Editing a nanobody against an Olsenella plasmid stabilization system protein

Target, a plasmid stabilization system protein from unclassified Olsenella: MTYRVLTTPAYEERFSTVLDYRLKYYGRRSAERLVSAQEKAQSLLGGTPFMGTSLVKADTAPEPGALRWVKVERYIAVYRAIEKDEAVVLLDLFHASENWRSRVAGYLRKE

Starting nanobody, numbered sequentially along the chain: EVQLVESGGGVVQPGGSLRLSCVASRITISSKMMAWYRQTPGNQRDWLATILPNGFAFYADSVKGRFTVSRDNAKNTVYLQMNSLRPEDTALYYCRDWRYSYWGQGTLVTVSS

This is the structural model for those sequences.
Amino acid sequence: MTYRVLTTPAYEERFSTVLDYRLKYYGRRSAERLVSAQEKAQSLLGGTPFMGTSLVKADTAPEPGALRWVKVERYIAVYRAIEKDEAVVLLDLFHASENWRSRVAGYLRKE
Amino acid sequence: EVQLVESGGGVVQPGGSLRLSCVASRITISSKMMAWYRQTPGNQRDWLATILPNGFAFYADSVKGRFTVSRDNAKNTVYLQMNSLRPEDTALYYCRDWRYSYWGQGTLVTVSS
């Protein structure tokens, strides 16, 4: 079945910031590619919620609720798939070239 | 409770036009990205168009040049103007606030002679 795909305020803020930046500095086509890529990613995650690369601590097997990521153009979308709710929750968005693995590690340590 | 209600669907001949409406209640959509989708039986929902709060819009290649999304924030409404309709546009059409993954009943568009 198809999972619902939800976003968090953090994800929305980051996505909107990137979209506005592309519109301002790179024009309509660049922004359109990002919107199209985001929509394709949401559709894919709805149908195959567990296909994203798992982010696990060393020596830890990934669980269904593990933190995962997929690429959206040049960006890393970090998410969880929540089986009980049949939902994918997009948590945050990072540029692939930044040290995003270090920044995501904070999410893992909080638990 | 928050509701998005689609309307304006119907039966139309190939080459015809329809205007769909999406009226929101219990939530103000003026600051929201809003989007249109369609679905045929046995398939995933296909994204068609997204409109930003400022009115700037993006379209899937399959409908670019034929469909136009617009908004009337005073009426808390988003529209989809569909021109040059084809049999393959036959589907159930949905709108939504980009953040909420709630899917209502939709509005049915049938394109046939």

All structures and binding outcomes here are computed predictions, untested by experiment.

1. Q: If the Y59K mutant were built, would it bind better than its parent, the starting nanobody? A: Probably not; it is predicted to fall short. Tyr59, in the binder's CDR2, only grazes target Arg28 and Glu32. With lysine there, no reliable binding arrangement emerges. Such light contacts do not explain the drop, though the aromatic ring may support the binder's own structure. Tyr59 stays.

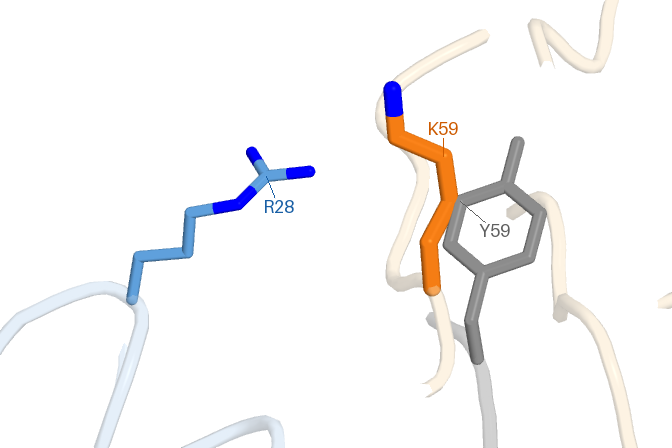
Y59K near target Arg28, with the old side chain gray, the new one orange and the target's residues blue. Each close-up shows one of several predicted models, with close polar atoms joined by dashes; the discussion ignores those that don't recur across predictions.

2. Q: Does R99G make a better, worse or equivalent binder? A: A better one, by prediction. Arg99 in CDR3 lies against target Glu12 and forms a salt bridge with it. Glycine gives that up and hydrogen-bonds, backbone to backbone, with Thr7 on a target strand. Its flexibility probably lets the loop reach the strand. This mutant becomes the parent.

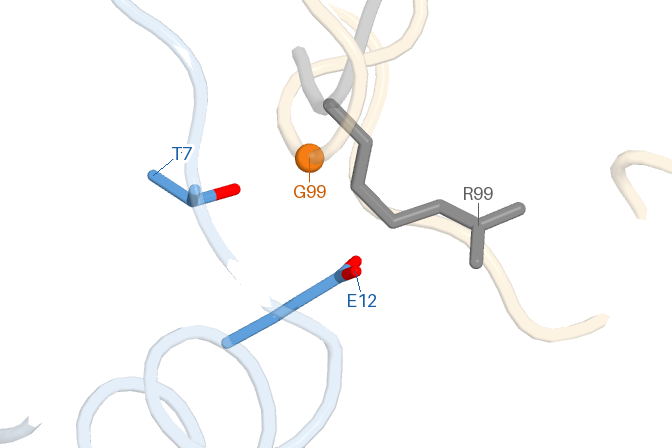
R99G with target Thr7 and Glu12.

3. Q: How does S101M stack up against the parent? A: Behind it in predicted binding. Ser101 in CDR3 rests against target Leu6, whereas the longer methionine merely brushes Leu6 and Arg4. Elsewhere, binder Trp47 loses contact with target Ser36, and binder Leu52 with target Leu19. The extra bulk may nudge the whole binder out of place. The edit is dropped.

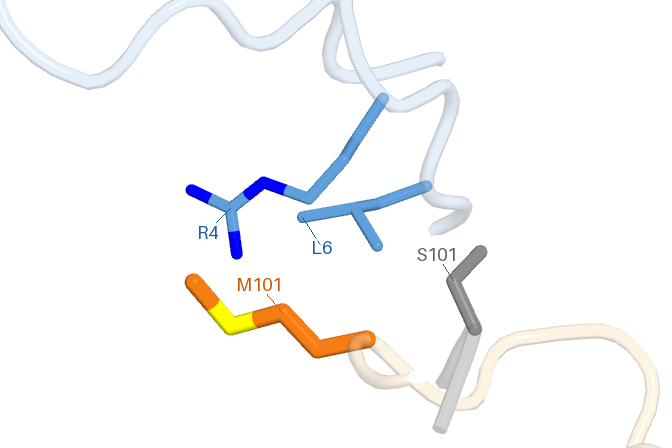
S101M with target Arg4 and Leu6, the old binder superimposed on the new pose.

4. Q: Is binding enhanced by K32D? A: No, it is predicted to be greatly diminished. Lys32 in CDR1 makes only glancing contact with target Glu12, and the aspartate mutant cannot be placed on the target with confidence. Putting a negative charge beside that glutamate plausibly causes repulsion. The parent is unchanged.

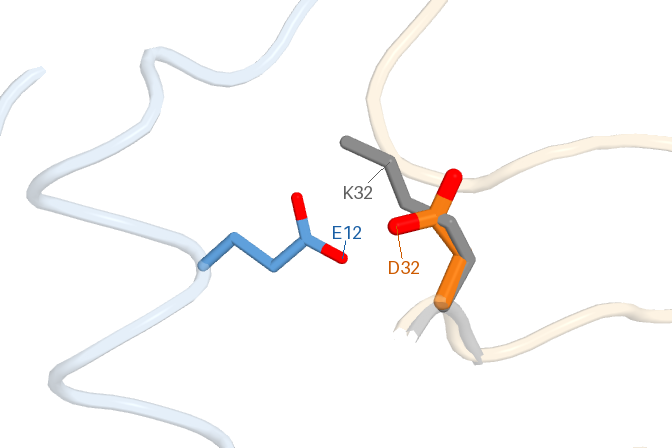
K32D beside target Glu12, the mutant superimposed on the parent's pose.

5. Q: Is the S101I mutant a weaker or stronger partner for the target? A: Weaker, the prediction suggests. Isoleucine keeps this CDR3 position's contact with target Leu6 and adds one with Arg4, so the contacts alone do not explain the loss. A bulkier side chain may restrict how the loop lies along the strand. The edit is discarded.

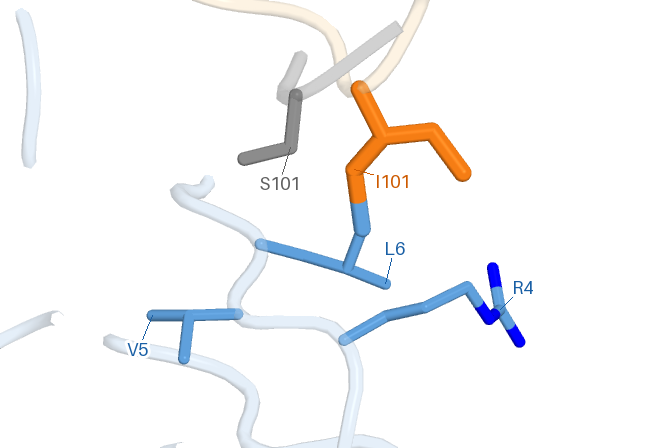
S101I with target Arg4, Val5 and Leu6.

6. Q: Would the W98F mutant, once made, outdo the parent? A: Probably not; it is expected to bind less well. Trp98 in CDR3 nestles among target Thr7, Tyr11, Glu12, Phe15 and Gln38, and hydrogen-bonds to Glu39. Phenylalanine keeps the packing but has no ring NH to donate that bond, a likely reason for the decline. Binder Trp47 and Ser101 also lose touch with target Ser36 and Leu6, respectively. Trp98 stays.

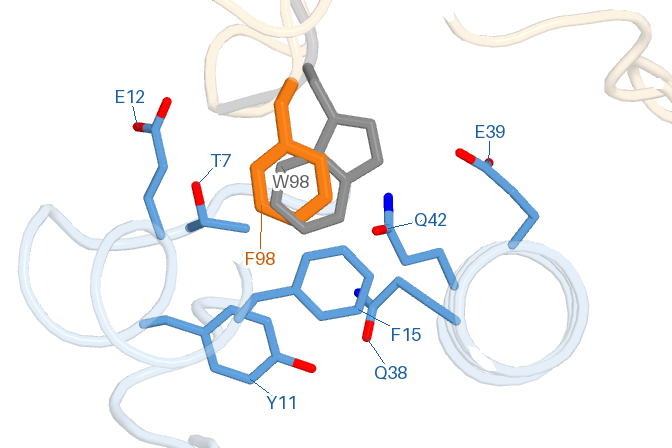
W98F among target Thr7, Tyr11, Glu12, Phe15, Gln38, Glu39 and Gln42.

7. Q: Is Y100V better than the parent, worse, or equivalent? A: It is modelled as a worse binder. Tyr100 in CDR3 skims target Leu6, while valine makes no consistent contact with the target. So little contact is lost that the cause is uncertain; tyrosine may help shape the loop. The parent keeps it.

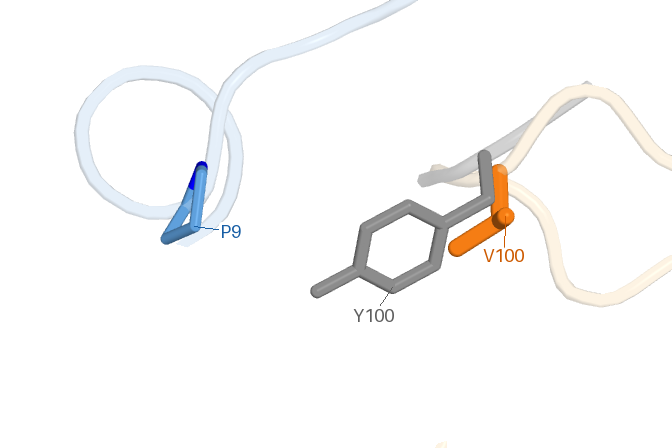
Y100V near target Pro9.

8. Q: Where does F56M stand relative to the parent? A: Roughly level in predicted binding. Phe56 in CDR2 leans on target Leu23, and methionine does the same, suggesting that either hydrophobic side chain serves. Other contacts shuffle: binder Tyr100 settles against target Leu6, and binder Ser101 moves from there to target Val5. Binder Gln44 loses its hydrogen bond to target Ser43, and binder Leu52 its contact with target Leu19. The edit is not carried forward.

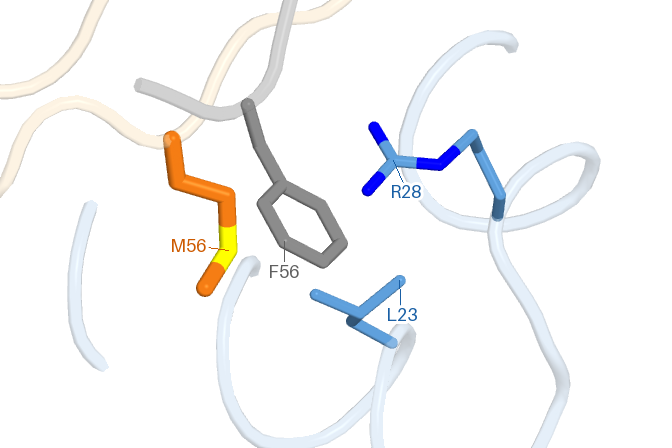
F56M with target Leu23 and Arg28.

9. Q: Does G99D enhance binding? A: No, computed binding is diminished. Gly99 in CDR3 hydrogen-bonds through its backbone to target Thr7, but aspartate scarcely reaches that residue. Like the original arginine, it lacks glycine's backbone pairing, which suggests that a side chain here hinders the approach. Its charge may also be unwelcome near target Glu12. Gly99 stays.

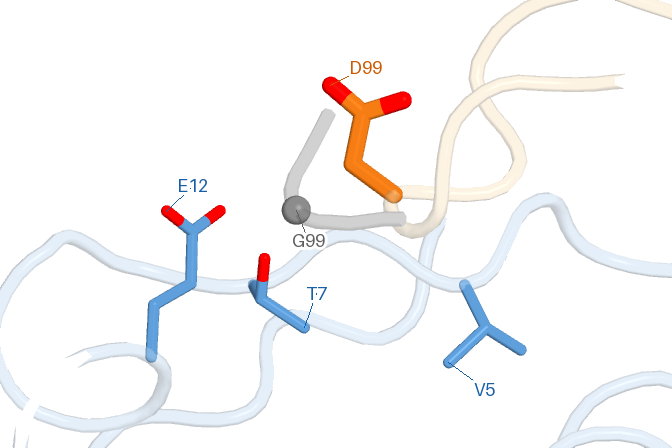
G99D with target Val5, Thr7 and Glu12.

10. Q: Does S101F make a weaker or stronger partner? A: Weaker, as modelled. In place of serine's contact with target Leu6, phenylalanine lies against both Val5 and Leu6 and makes a backbone hydrogen bond to target Arg4. These gains do not account for the result. As with methionine and isoleucine, bulk at this CDR3 position may cost more than its contacts return. The edit is dropped.

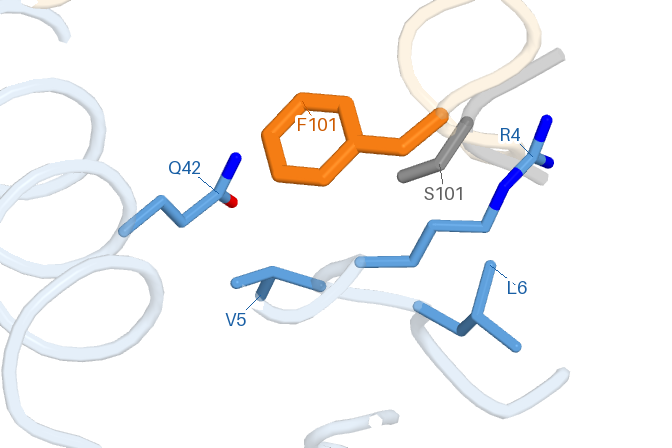
S101F with target Arg4, Val5, Leu6 and Gln42.

11. Q: Assuming Y100F were built, would it beat the parent? A: Probably not; its predicted binding falls short. Both rings make only faint contact from CDR3 to target Leu6, so the interface offers no clear reason. Phenylalanine and valine both lack tyrosine's hydroxyl, which may matter to the loop or its solvation. Tyr100 remains in the binder.

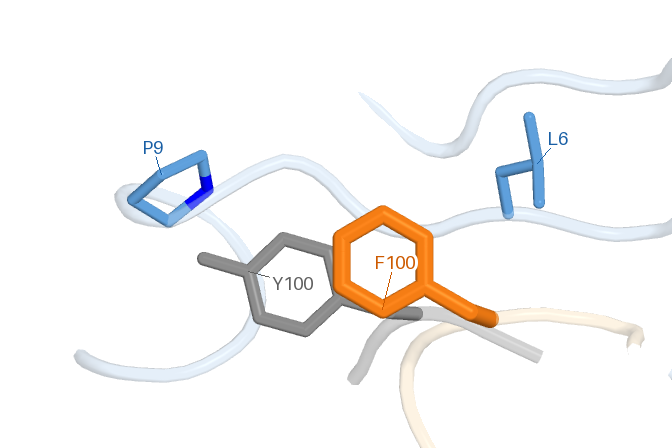
Y100F near target Leu6 and Pro9.

12. Q: How should Y59F be judged: better, worse or equivalent? A: Equivalent in predicted binding. Tyr59 in CDR2 lightly touches target Arg28 and Glu32, and phenylalanine makes a backbone hydrogen bond to Glu32. Taken with the lysine result, this suggests that the ring matters here and the hydroxyl is dispensable. The parent stays as it is.

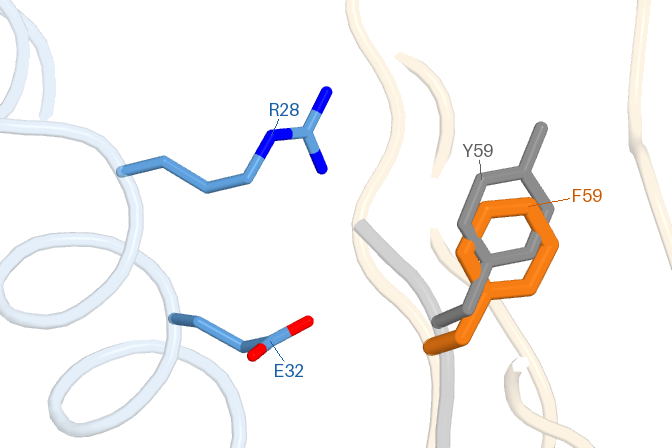
Y59F with target Arg28 and Glu32.

13. Q: How does T50G compare with the parent on binding? A: Far behind it, by prediction. Thr50 in CDR2 sits just within reach of target Val35 and Glu39, yet the glycine mutant finds no dependable docking position. The loss is out of proportion to those contacts. Removing the side chain may leave a cavity or loosen the binder strand beneath the interface. Thr50 stays.

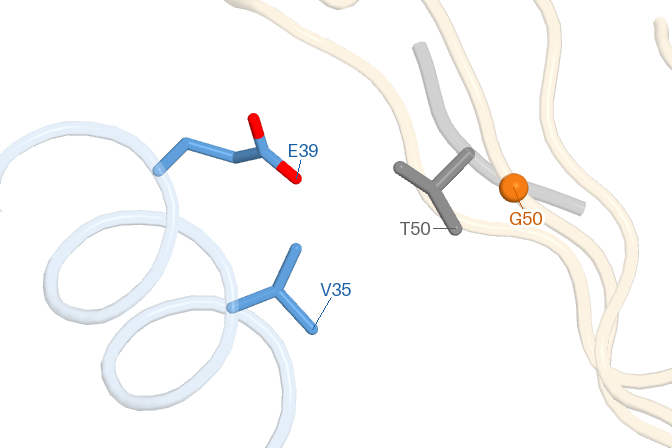
T50G with target Val35 and Glu39.

14. Q: Is binding to the target improved by S101G? A: Yes, it is predicted to improve. Serine's packing against target Leu6 gives way to light contact with Arg4, Val5 and Leu6, and the gains come elsewhere. Binder Trp98 pairs its backbone with that of target Thr7, binder Thr50 hydrogen-bonds to target Glu39, and binder Met33 meets target Ser16, although binder Gln44 loses its bond to target Ser43. Since the larger residues all fare worse, CDR3 probably needs room or flexibility here. The parent is now R99G+S101G.

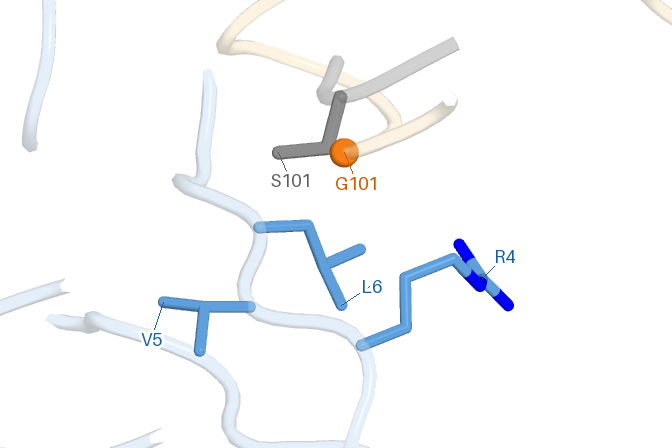
S101G with target Arg4, Val5 and Leu6.

15. Q: Is F58N a stronger or weaker partner than the parent? A: Much weaker, the prediction indicates. Phe58 in CDR2 covers a largely hydrophobic helical patch formed by target Leu19, Leu23, Ala31, Glu32 and Val35. Asparagine keeps only Glu32 and Val35, adding hydrogen bonds to target Ser36 and the Glu32 backbone. In the binder's framework, Tyr37 loses its packing with target Glu39, and Trp47 with target Val35 and Ser36. New contacts from binder Lys32, Asn54 and Phe56 to target Glu12, Asp20 and Ala31, respectively, apparently cannot replace the buried ring. Phe58 stays.

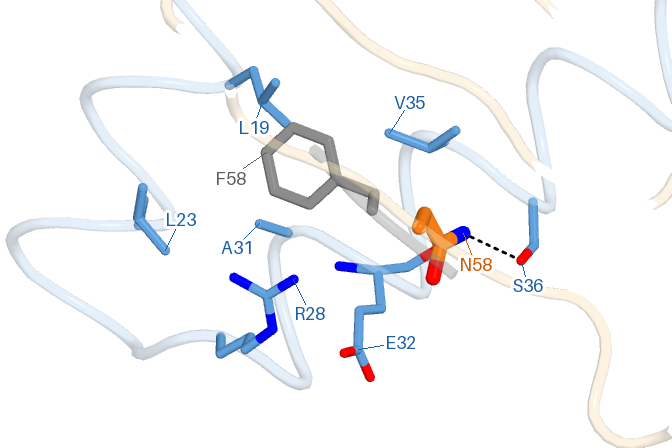
F58N among target Leu19, Leu23, Arg28, Ala31, Glu32, Val35 and Ser36.

16. Q: If K32I were made, would it surpass the parent? A: Most likely yes, going by predicted binding. Isoleucine in CDR1, like lysine, only grazes target Glu12, but neighboring binder Met33 gains a backbone hydrogen bond to that glutamate. Binder Asp61 also forms a salt bridge with target Arg29, though binder Lys64 brings a like charge close to it. Isoleucine may steady the loop without the repulsion suspected for aspartate. K32I joins the parent.

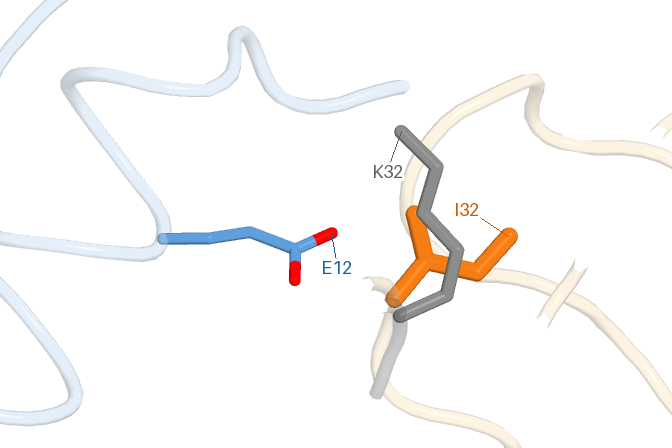
K32I beside target Glu12.

17. Q: Does M33I give a better, worse or equivalent binder? A: A better one, as computed. Met33 in CDR1 lies against target Glu12, Phe15 and Ser16. Isoleucine retains only the packing and backbone hydrogen bond with Glu12. Target Glu39 also loses its hydrogen bond from binder Thr50 and its packing with binder Trp98. The contacts do not explain the gain; a more rigid side chain may help hold the loop in shape. M33I is carried forward.

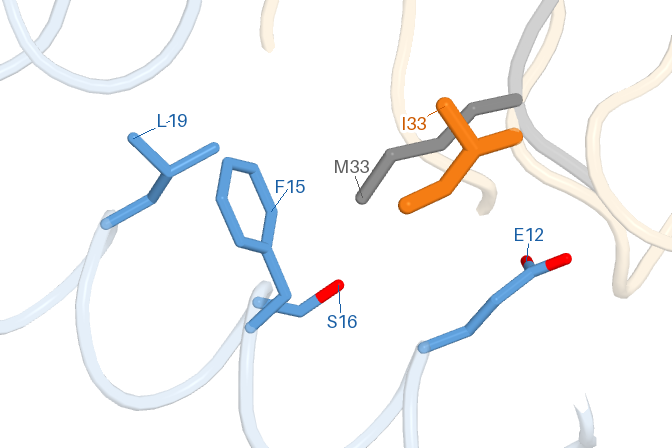
M33I with target Glu12, Phe15, Ser16 and Leu19.

18. Q: How does R96M measure up to the parent? A: Far behind it in predicted binding. Arg96 in CDR3 hydrogen-bonds to the backbone of target Val5. Methionine's side chain cannot donate that bond and only brushes target Val5 and Gln42. The arginine probably anchors the loop to the target strand, and it stays.

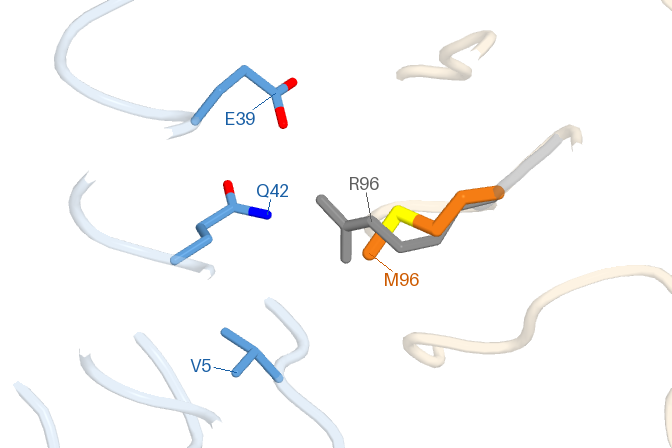
R96M with target Val5, Glu39 and Gln42.

The best design overall is K32I+M33I+R99G+S101G. It is predicted to bind far better than the starting nanobody, and its interface is modelled with confidence.

Final sequence: EVQLVESGGGVVQPGGSLRLSCVASRITISSIIMAWYRQTPGNQRDWLATILPNGFAFYADSVKGRFTVSRDNAKNTVYLQMNSLRPEDTALYYCRDWGYGYWGQGTLVTVSS

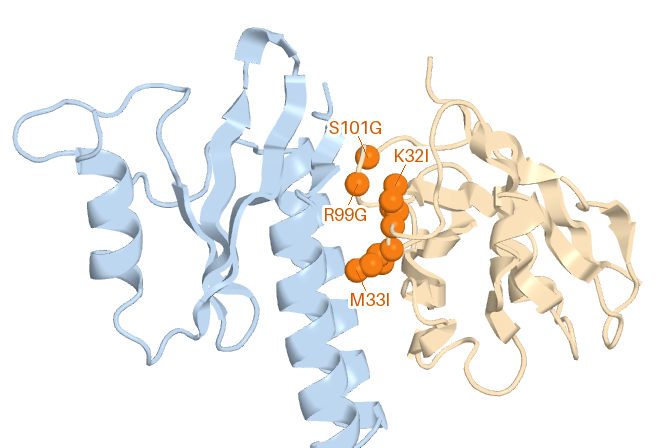
The final complex, with the target pale blue, the binder pale orange and the side chains that differ from the start as orange spheres.

The predictions favor a binder that covers the target's helices with hydrophobic side chains and meets its strand with hydrogen bonds. On the helices, binder Phe58 supplies a large ring for the patch around target Leu19, Leu23 and Val35, supported by binder Trp47, Thr50, Leu52 and Phe56, the last replaceable by methionine. Binder Trp98 spans helix and strand and, with binder Tyr37, hydrogen-bonds to target Glu39. Binder Asp61 and Lys64 pair with the opposite charges of target Arg29 and Glu32.

Along the strand, the favored binder has Arg96 to bond to the target backbone, and glycines at 99 and 101 on either side of Tyr100. It does best with isoleucine at 32 and 33, near target Glu12, and an aromatic ring at 59.

The largest predicted penalties come from aspartate at binder position 32, glycine at 50, asparagine at 58 and methionine at 96. Bulk at 101, a charged side chain at 99, lysine at 59, and loss of the Trp98 ring NH or Tyr100 hydroxyl are also disfavored. Added contacts alone are a poor guide here, since several favored edits give up direct contact with the target.